# Shaping a nanobody against a Prevotella 4'-phosphopantetheinyl transferase

The surface this nanobody covers on its target, a 4'-phosphopantetheinyl transferase from Prevotella, combines helices, strands and loops, with greasy side chains lying among charged ones. All structures and binding effects described here come from computation, and none has been tested experimentally.

Target sequence, possibly a single domain: MGSSISYPAKDLMLGTLDIALGRDAEKQGEKELLRQMLGYDVSITHNEDGKPFIKGYNISVSHTKGIVAILLSKHLQVGIDIEYYSDRIKKIAKRFLRPDEIYNETPDLLTVWCAKEAVYKLYSEQHLTYQEMKVDVINKRLLNLKTNTWIEFTQSIYSDYILVTCWINK

Starting nanobody: DVQLQASGGGSVQAGGSLRLSCVASQNILKFAMLGWYRQVPGSQRERVALILLKKLYYAGSVEGRFTISRDNAKNSIYLQMNNLKPEDSAVYYCRAESNDDYWGQGTQVTVSS

The two are predicted to dock like this:
Amino acid sequence: MGSSISYPAKDLMLGTLDIALGRDAEKQGEKELLRQMLGYDVSITHNEDGKPFIKGYNISVSHTKGIVAILLSKHLQVGIDIEYYSDRIKKIAKRFLRPDEIYNETPDLLTVWCAKEAVYKLYSEQHLTYQEMKVDVINKRLLNLKTNTWIEFTQSIYSDYILVTCWINK
Amino acid sequence: DVQLQASGGGSVQAGGSLRLSCVASQNILKFAMLGWYRQVPGSQRERVALILLKKLYYAGSVEGRFTISRDNAKNSIYLQMNNLKPEDSAVYYCRAESNDDYWGQGTQVTVSS
Repeated sequence: MGSSISYPAKDLMLGTLDIALGRDAEKQGEKELLRQMLGYDVSITHNEDGKPFIKGYNISVSHTKGIVAILLSKHLQVGIDIEYYSDRIKKIAKRFLRPDEIYNETPDLLTVWCAKEAVYKLYSEQHLTYQEMKVDVINKRLLNLKTNTWIEFTQSIYSDYILVTCWINK
Repeated sequence: DVQLQASGGGSVQAGGSLRLSCVASQNILKFAMLGWYRQVPGSQRERVALILLKKLYYAGSVEGRFTISRDNAKNSIYLQMNNLKPEDSAVYYCRAESNDDYWGQGTQVTVSS
């Protein structure tokens, strides 16, 4: 039952919490992690696209096997994705890679997947497709082809998962 | 702050071997990812070899010819490069990453036909 709270940049709060497996544990973990991050209980609501909302903060939530991650900001738009390390990502690579994204190994594929998921959440109103995003793994940036703009992301690599965060001014 | 010092580059004939070394100023056990990358002028930097925790990964173009390894006691990362080809000519960079991301200064490898 480990947790971590950190401040990767000004106006950003990143939290992670180890959780039991299962949907109920994920939901309870999200609430508990938010309580630890904020110091009070808060309700999470979702819009029709499943995007989470809380009062007073921009929020992005992600969970994978045994862990939940939350990125909060009062003013910045935020996106987060966390993925358990697994070679199974190779089986779905064709679904999210562009033809000009030449990545074959699990670490690169996980970074591409995480970055696309995080940026999709960051720009949820754009409904970006996997083909509308091109990831530069080495330089940790993503090209939004709908707007022709680059978004930088931050990658953290831990013993059993990869975590990607991104943010922009509104 | 971590410094990475890369060395071992040089000129060799095609079919030859070189061993690159990268010495860190701090304990490399704290990094989840250790790797070697290369760049030819005018091209994007590409990953050649990676240690992610206990697993090793290689670019298809070097698999079977290159071997990445580490010596934790010496805070060092190595790249053994065998059966070198002219297309392996590049500046080679070591990298160490966890939450922070550090790069070596590079070492030139030149393979003549």

Numbering runs sequentially along each chain rather than following an antibody scheme. At the start, the binder's CDR1 loop meets target I157, while CDR2 lies over target Y85 and P107. CDR3 reaches target K140 and the strand from Q155 to I157, and the framework touches target D108 and I138. Each candidate is built on the current lead, the best design so far, and compared with it.

## The CDR3 and CDR2 contacts

Q: Would R95G be expected to hurt the binder's grip on the target?

A: Yes, it is predicted to weaken binding. Binder R95, in CDR3, sits near the like charge of target K140, so removing it might seem helpful. With glycine, however, the model finds no reliable placement for the binder. The arginine may support the loop in a way that outweighs any repulsion.

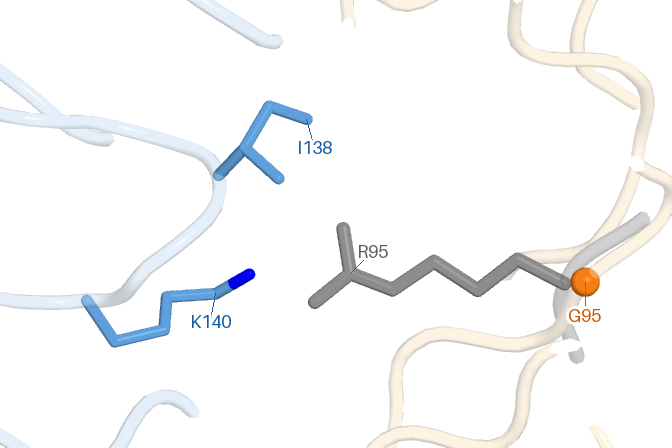
R95G near target I138 and K140, with the old side chain in gray, the new one in orange and target residues in blue. Each close-up shows one of several predicted models, with close polar atoms joined by dashes; only those that persist from model to model count as bonds in the text.

Q: Does the candidate with R95Y, S98V and D101S show enhanced predicted affinity over the current lead?

A: No, it is diminished. In the lead, binder R95 lies near target K140, binder D101 forms a salt bridge with that lysine, and binder S98 hydrogen-bonds to target I157, backbone to backbone. The candidate has no dependable docking. Serine cannot supply the salt bridge, but no single CDR3 mutation can be blamed.

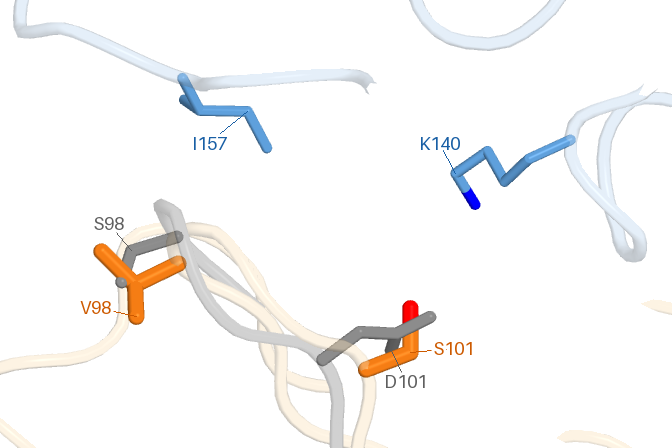
S98V and D101S with target K140 and I157.

Q: Is the candidate with K55S, S98F and D101W predicted to retain, exceed or fall short of the current lead's binding?

A: It falls short, and its position on the target is uncertain. Binder K55, in CDR2, had rested against target Y85 and paired with target D87. Removing its charge and that of D101 rules out their salt bridges, while bulky rings at 98 and 101 may crowd CDR3. Any of these could contribute.

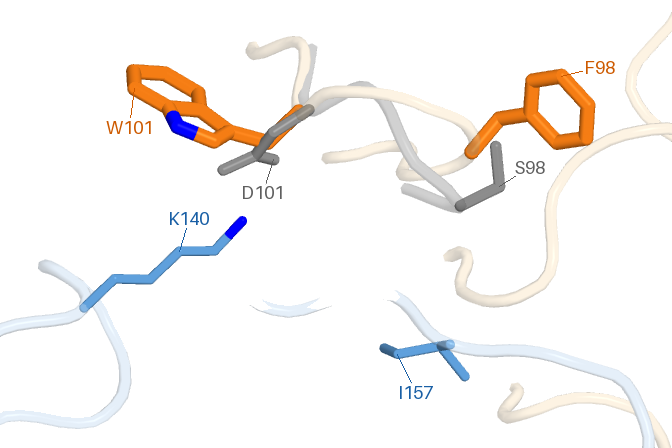
S98F and D101W laid onto the earlier design's pose, beside target K140 and I157.

Q: Is Y57M modeled as worse at binding than the current lead?

A: Yes, worse. Binder Y57, in CDR2, lies against target E105 and P107 and hydrogen-bonds to target Y85. With methionine, no trustworthy complex emerges. Flat aromatic rings often stack well on proline, and a flexible chain with no hydroxyl is probably a poor substitute. The starting design remains the lead.

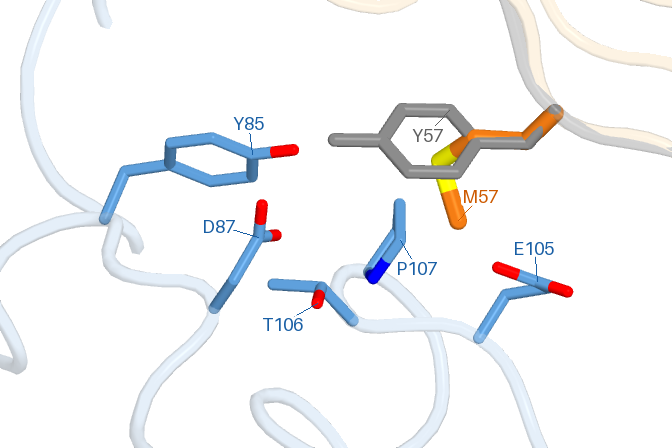
Y57M laid onto the earlier design's pose, among target Y85, E105 and P107.

## Around the target's I157 strand

Q: Would M33S be expected to hurt the binder's grip?

A: No, it is predicted to improve it, and this candidate becomes the current lead. Binder M33, in CDR1, had pressed against target I157, which serine only grazes. Meanwhile, binder L52 comes into contact with I157. The smaller side chain may give neighboring residues room to settle around the isoleucine.

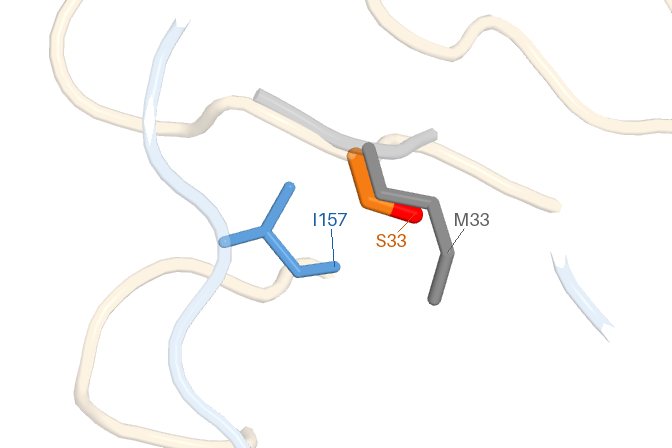
M33S beside target I157.

Q: Does A32N show enhanced predicted affinity over the current lead?

A: Yes, enhanced, and the mutation is carried forward. Binder A32, in CDR1, offered target I157 only a small nonpolar contact. Asparagine hydrogen-bonds to that residue's backbone, although binder L52 loses touch with I157. An amide suits exposed backbone, and this bond plausibly explains the gain.

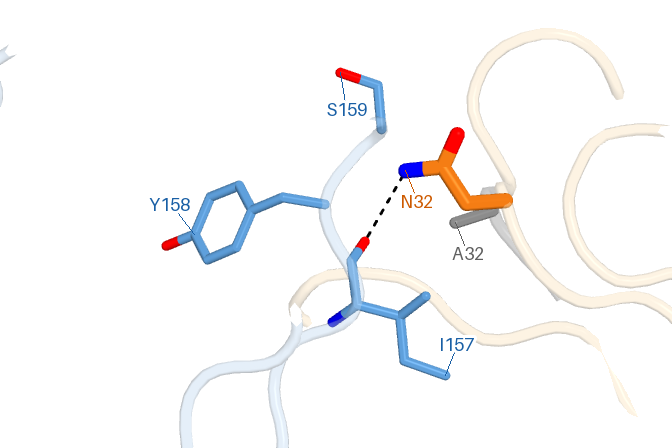
A32N with target I157, Y158 and S159.

Q: Is S98G predicted to retain, exceed or fall short of the current lead's binding?

A: It falls short. Glycine keeps the backbone hydrogen bond between binder position 98 and target I157, but neighboring binder E97 loses its bond to target Q155. Renewed contacts, from binder L52 to target I157 and binder Y57 to target Y85, do not compensate. Glycine may leave CDR3 too flexible.

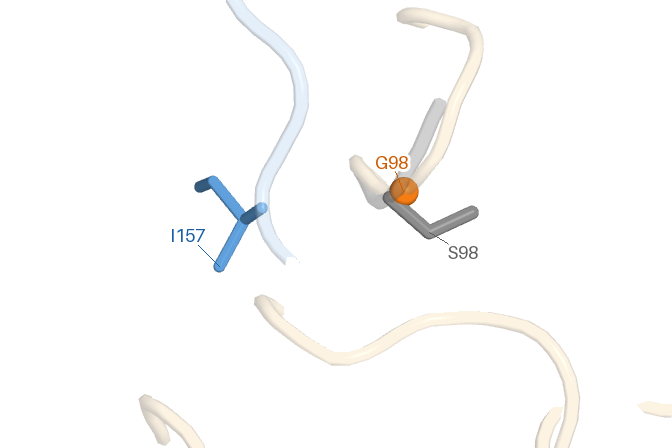
S98G beside target I157.

Q: Is the candidate with Y57I, E97D and D101N modeled as worse at binding than the current lead?

A: Yes, far worse, with no credible docking. In the lead, binder Y57 covers target E105 and P107, binder E97 and D101 both pair with target K140, and E97 also reaches target Q155 and I157. The mutations remove the ring, shorten one acid and neutralize the other, so both parts of the interface may suffer.

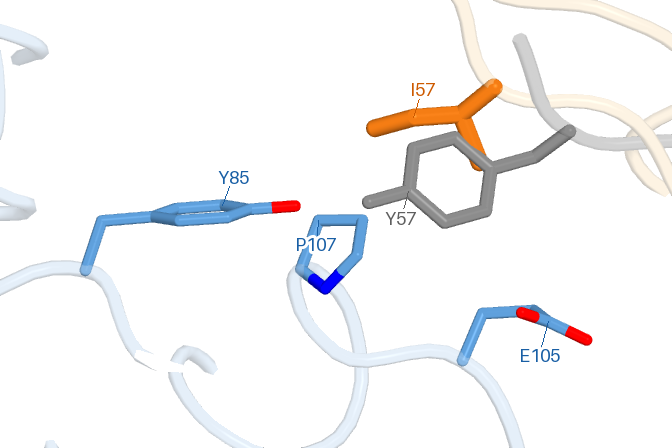
Y57I with target Y85, E105 and P107.

Q: Would N32T be expected to hurt the binder's grip?

A: Yes, it is predicted to weaken binding. Threonine touches target I157 but lacks asparagine's hydrogen bond to its backbone, perhaps because it is too short. Binder S98 also loses its backbone bond to I157, and binder E97 and L53 lose contact with target I157 and Y85, respectively. Gains elsewhere, including hydrogen bonds from binder R95 to the target I138 backbone and binder N99 to target S156, do not make up for this.

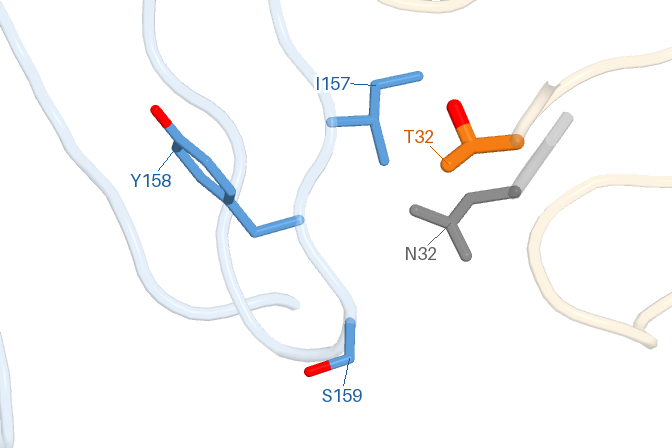
N32T with target I157, Y158 and S159.

Q: Does the candidate with R95H, E97Q and N99H show enhanced predicted affinity over the current lead?

A: No, it is diminished. Binder H95 avoids arginine's charge conflict with target K140 but makes no lasting contact. Binder Q97 still touches target I157 and bonds to the target Q155 backbone, but gives up the K140 salt bridge. Binder H99 meets target Y158 as asparagine did, while framework W103 loses target I138. The lost charge pair is one plausible cause among several.

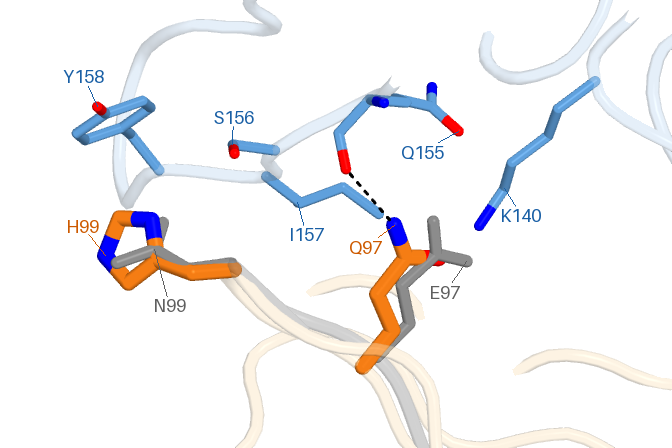
E97Q and N99H with target K140, Q155, I157 and Y158.

## The surface from target Y85 to S159

Q: Is L52F predicted to retain, exceed or fall short of the current lead's binding?

A: It exceeds it and becomes the current lead. Binder L52, in CDR2, touched target Y85 and P107, and phenylalanine keeps both while reaching target I157. The broader ring seems to fill this hydrophobic patch better. Hydrogen bonds also appear from binder Y57 to target Y85 and from binder R95 to the target I138 backbone.

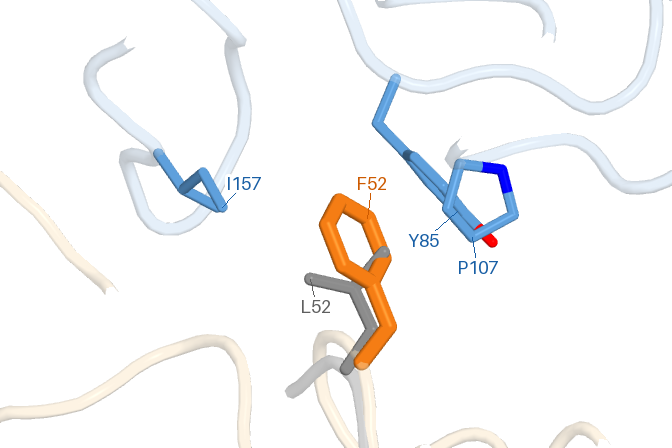
L52F among target Y85, P107 and I157.

Q: Is N32F modeled as worse at binding than the current lead?

A: Yes, worse. The binder's new ring spreads over target I157, Y158 and S159, but cannot make asparagine's hydrogen bond to the I157 backbone. Alongside the alanine and threonine results, this suggests that the bond matters more here than extra nonpolar surface.

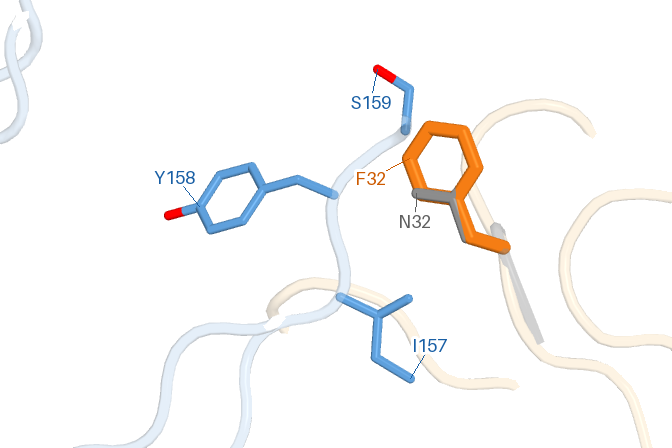
N32F with target I157, Y158 and S159.

Q: Would F52Y, Y57D and R95K together be expected to hurt the binder's grip?

A: Yes, they are predicted to weaken binding greatly, and the model cannot place the binder with confidence. Binder Y52 brings a hydroxyl to the greasy patch that phenylalanine occupied. Binder D57 replaces a ring with an acid near acidic target E105, and binder K95 may not reproduce arginine's bond to the target I138 backbone. Their separate costs are unknown.

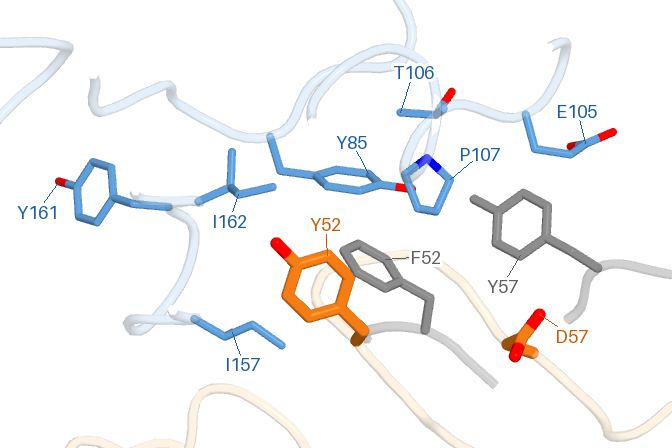
F52Y and Y57D with target Y85, E105, P107 and I157.

Q: Does K54G show enhanced predicted affinity over the current lead?

A: No, it is comparable, and the lead is unchanged. Neither lysine nor glycine at this binder CDR2 position keeps up a contact with the target, which fits the neutral result.

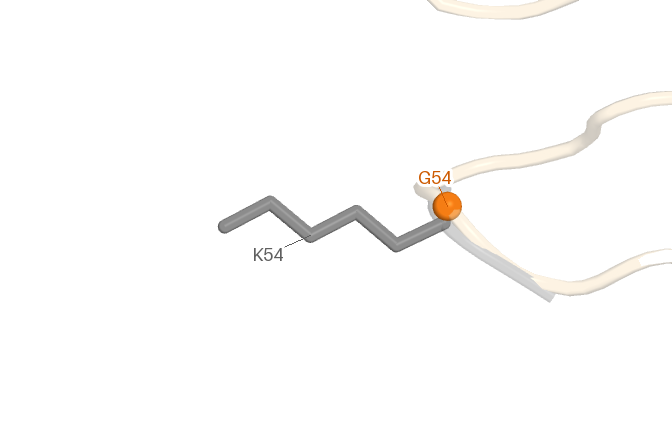
K54G, with no target residue close enough to be drawn.

Q: Is the candidate with L53V, K54G and N99V predicted to retain, exceed or fall short of the current lead's binding?

A: It exceeds it, and all three mutations are carried forward. Binder V53 keeps leucine's contact with target Y85 but loses target S159, and G54 stays clear of the target. Binder N99 had only brushed target Q155 through Y158, whereas valine settles against Y158, a reasonable partner for a nonpolar side chain. Binder Y57 loses its hydrogen bond to target Y85. Since K54G alone made little difference, the valines are the likelier source of the gain, though neither is tested alone.

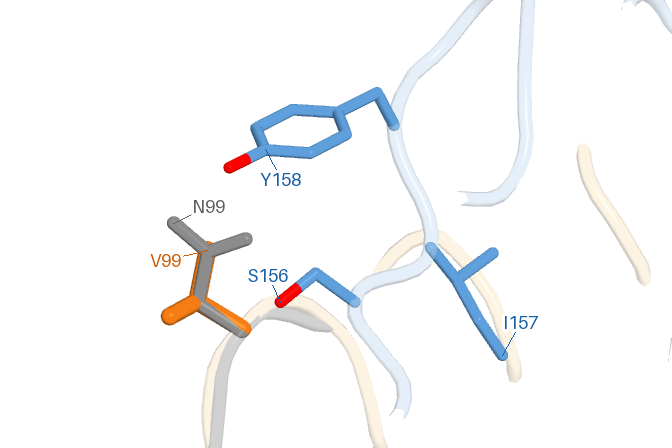
N99V with target S156, I157 and Y158.

## The contacts at target P107 and Y158

Q: Is Y57R modeled as worse at binding than the current lead?

A: Yes, far worse. Arginine might seem a good match for target E105, yet no convincing complex forms. Binder Y57 lies against target E105 and P107 in the lead without bonding to target Y85, so its value probably comes mainly from the fit of its ring.

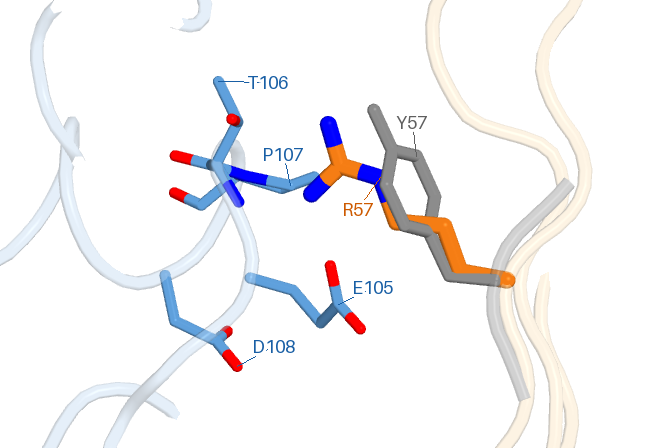
Y57R laid onto the earlier design's pose, near target E105, P107 and D108.

Q: Would S33K, Y57I and V99F together be expected to hurt the binder's grip?

A: Yes, they are predicted to weaken binding greatly, leaving the docking unresolved. Binder K33 puts a long, charged chain where serine skimmed target I157. Binder I57 removes the ring from target E105 and P107, and binder F99 adds bulk where valine met target Y158. Crowding and lost packing are both possible causes.

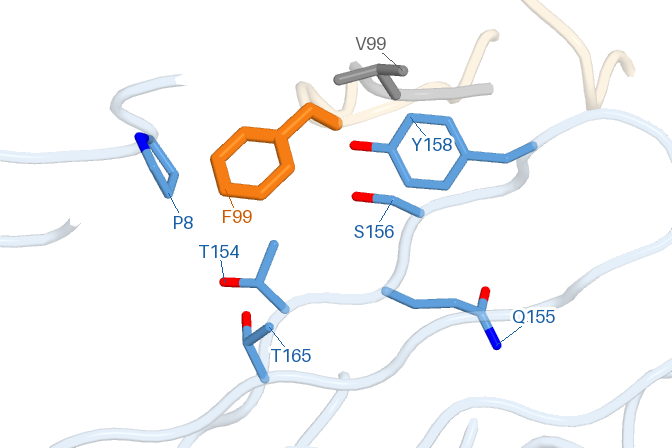
V99F with target Q155, S156 and Y158.

Q: Does the candidate with N32Q, Y57W and V99W show enhanced predicted affinity over the current lead?

A: No, it is greatly diminished, and no reliable binding position is found. Binder Q32 lengthens the side chain that bonded to the target I157 backbone. The tryptophans enlarge the binder residues facing target P107 and Y158. Keeping an amide at 32 and a ring at 57 is not enough in this combination, although the mutation responsible cannot be singled out.

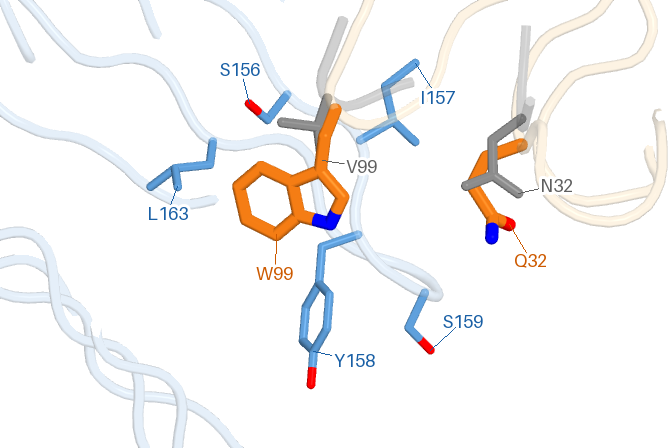
V99W and N32Q with target S156, I157, Y158 and S159.

## What this target wants from a binder

The best design overall carries A32N, M33S, L52F, L53V, K54G and N99V. It is predicted to bind far better than the start, with a confidently modeled interface.

Final nanobody: DVQLQASGGGSVQAGGSLRLSCVASQNILKFNSLGWYRQVPGSQRERVALIFVGKLYYAGSVEGRFTISRDNAKNSIYLQMNNLKPEDSAVYYCRAESVDDYWGQGTQVTVSS

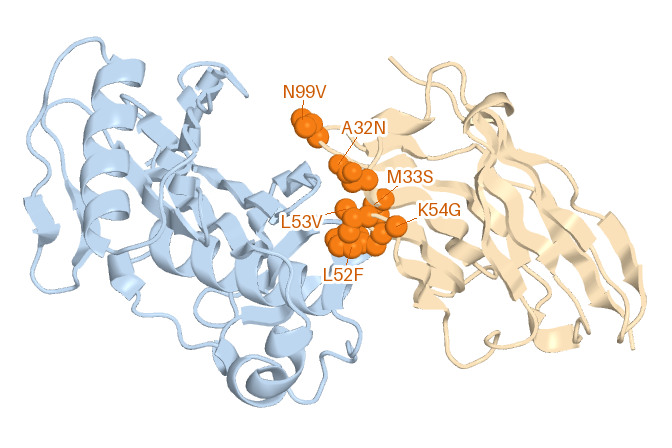
The whole final complex, with the target in pale blue, the binder in pale orange and side chains that differ from the start as orange spheres.

Around target I157, the predictions favor backbone hydrogen bonds from binder N32 and S98, with a small residue at binder position 33. Over target Y85 and P107, they favor well-fitted rings: binder F52, which also reaches I157, and binder Y57, supported by L50. Compact valines at binder positions 53 and 99 appear to suit target Y85 and Y158, though their evidence is shared. Binder position 54 tolerates either lysine or glycine.

At target K140, the favored designs keep the acids of binder E97 and D101, along with binder R95, which bonds to the target I138 backbone despite the nearby positive charge. In the binder framework, Y37 and W103 cover target I138 and R47 pairs with target D108, although none of these is varied.

The predictions argue against glycine at binder 95 or 98, giving up the hydrogen bond at 32, and replacing Y57, whether with methionine or arginine alone or with other residues in combination. Less directly, they also discourage neutralizing the CDR3 acids or adding several bulky side chains at once.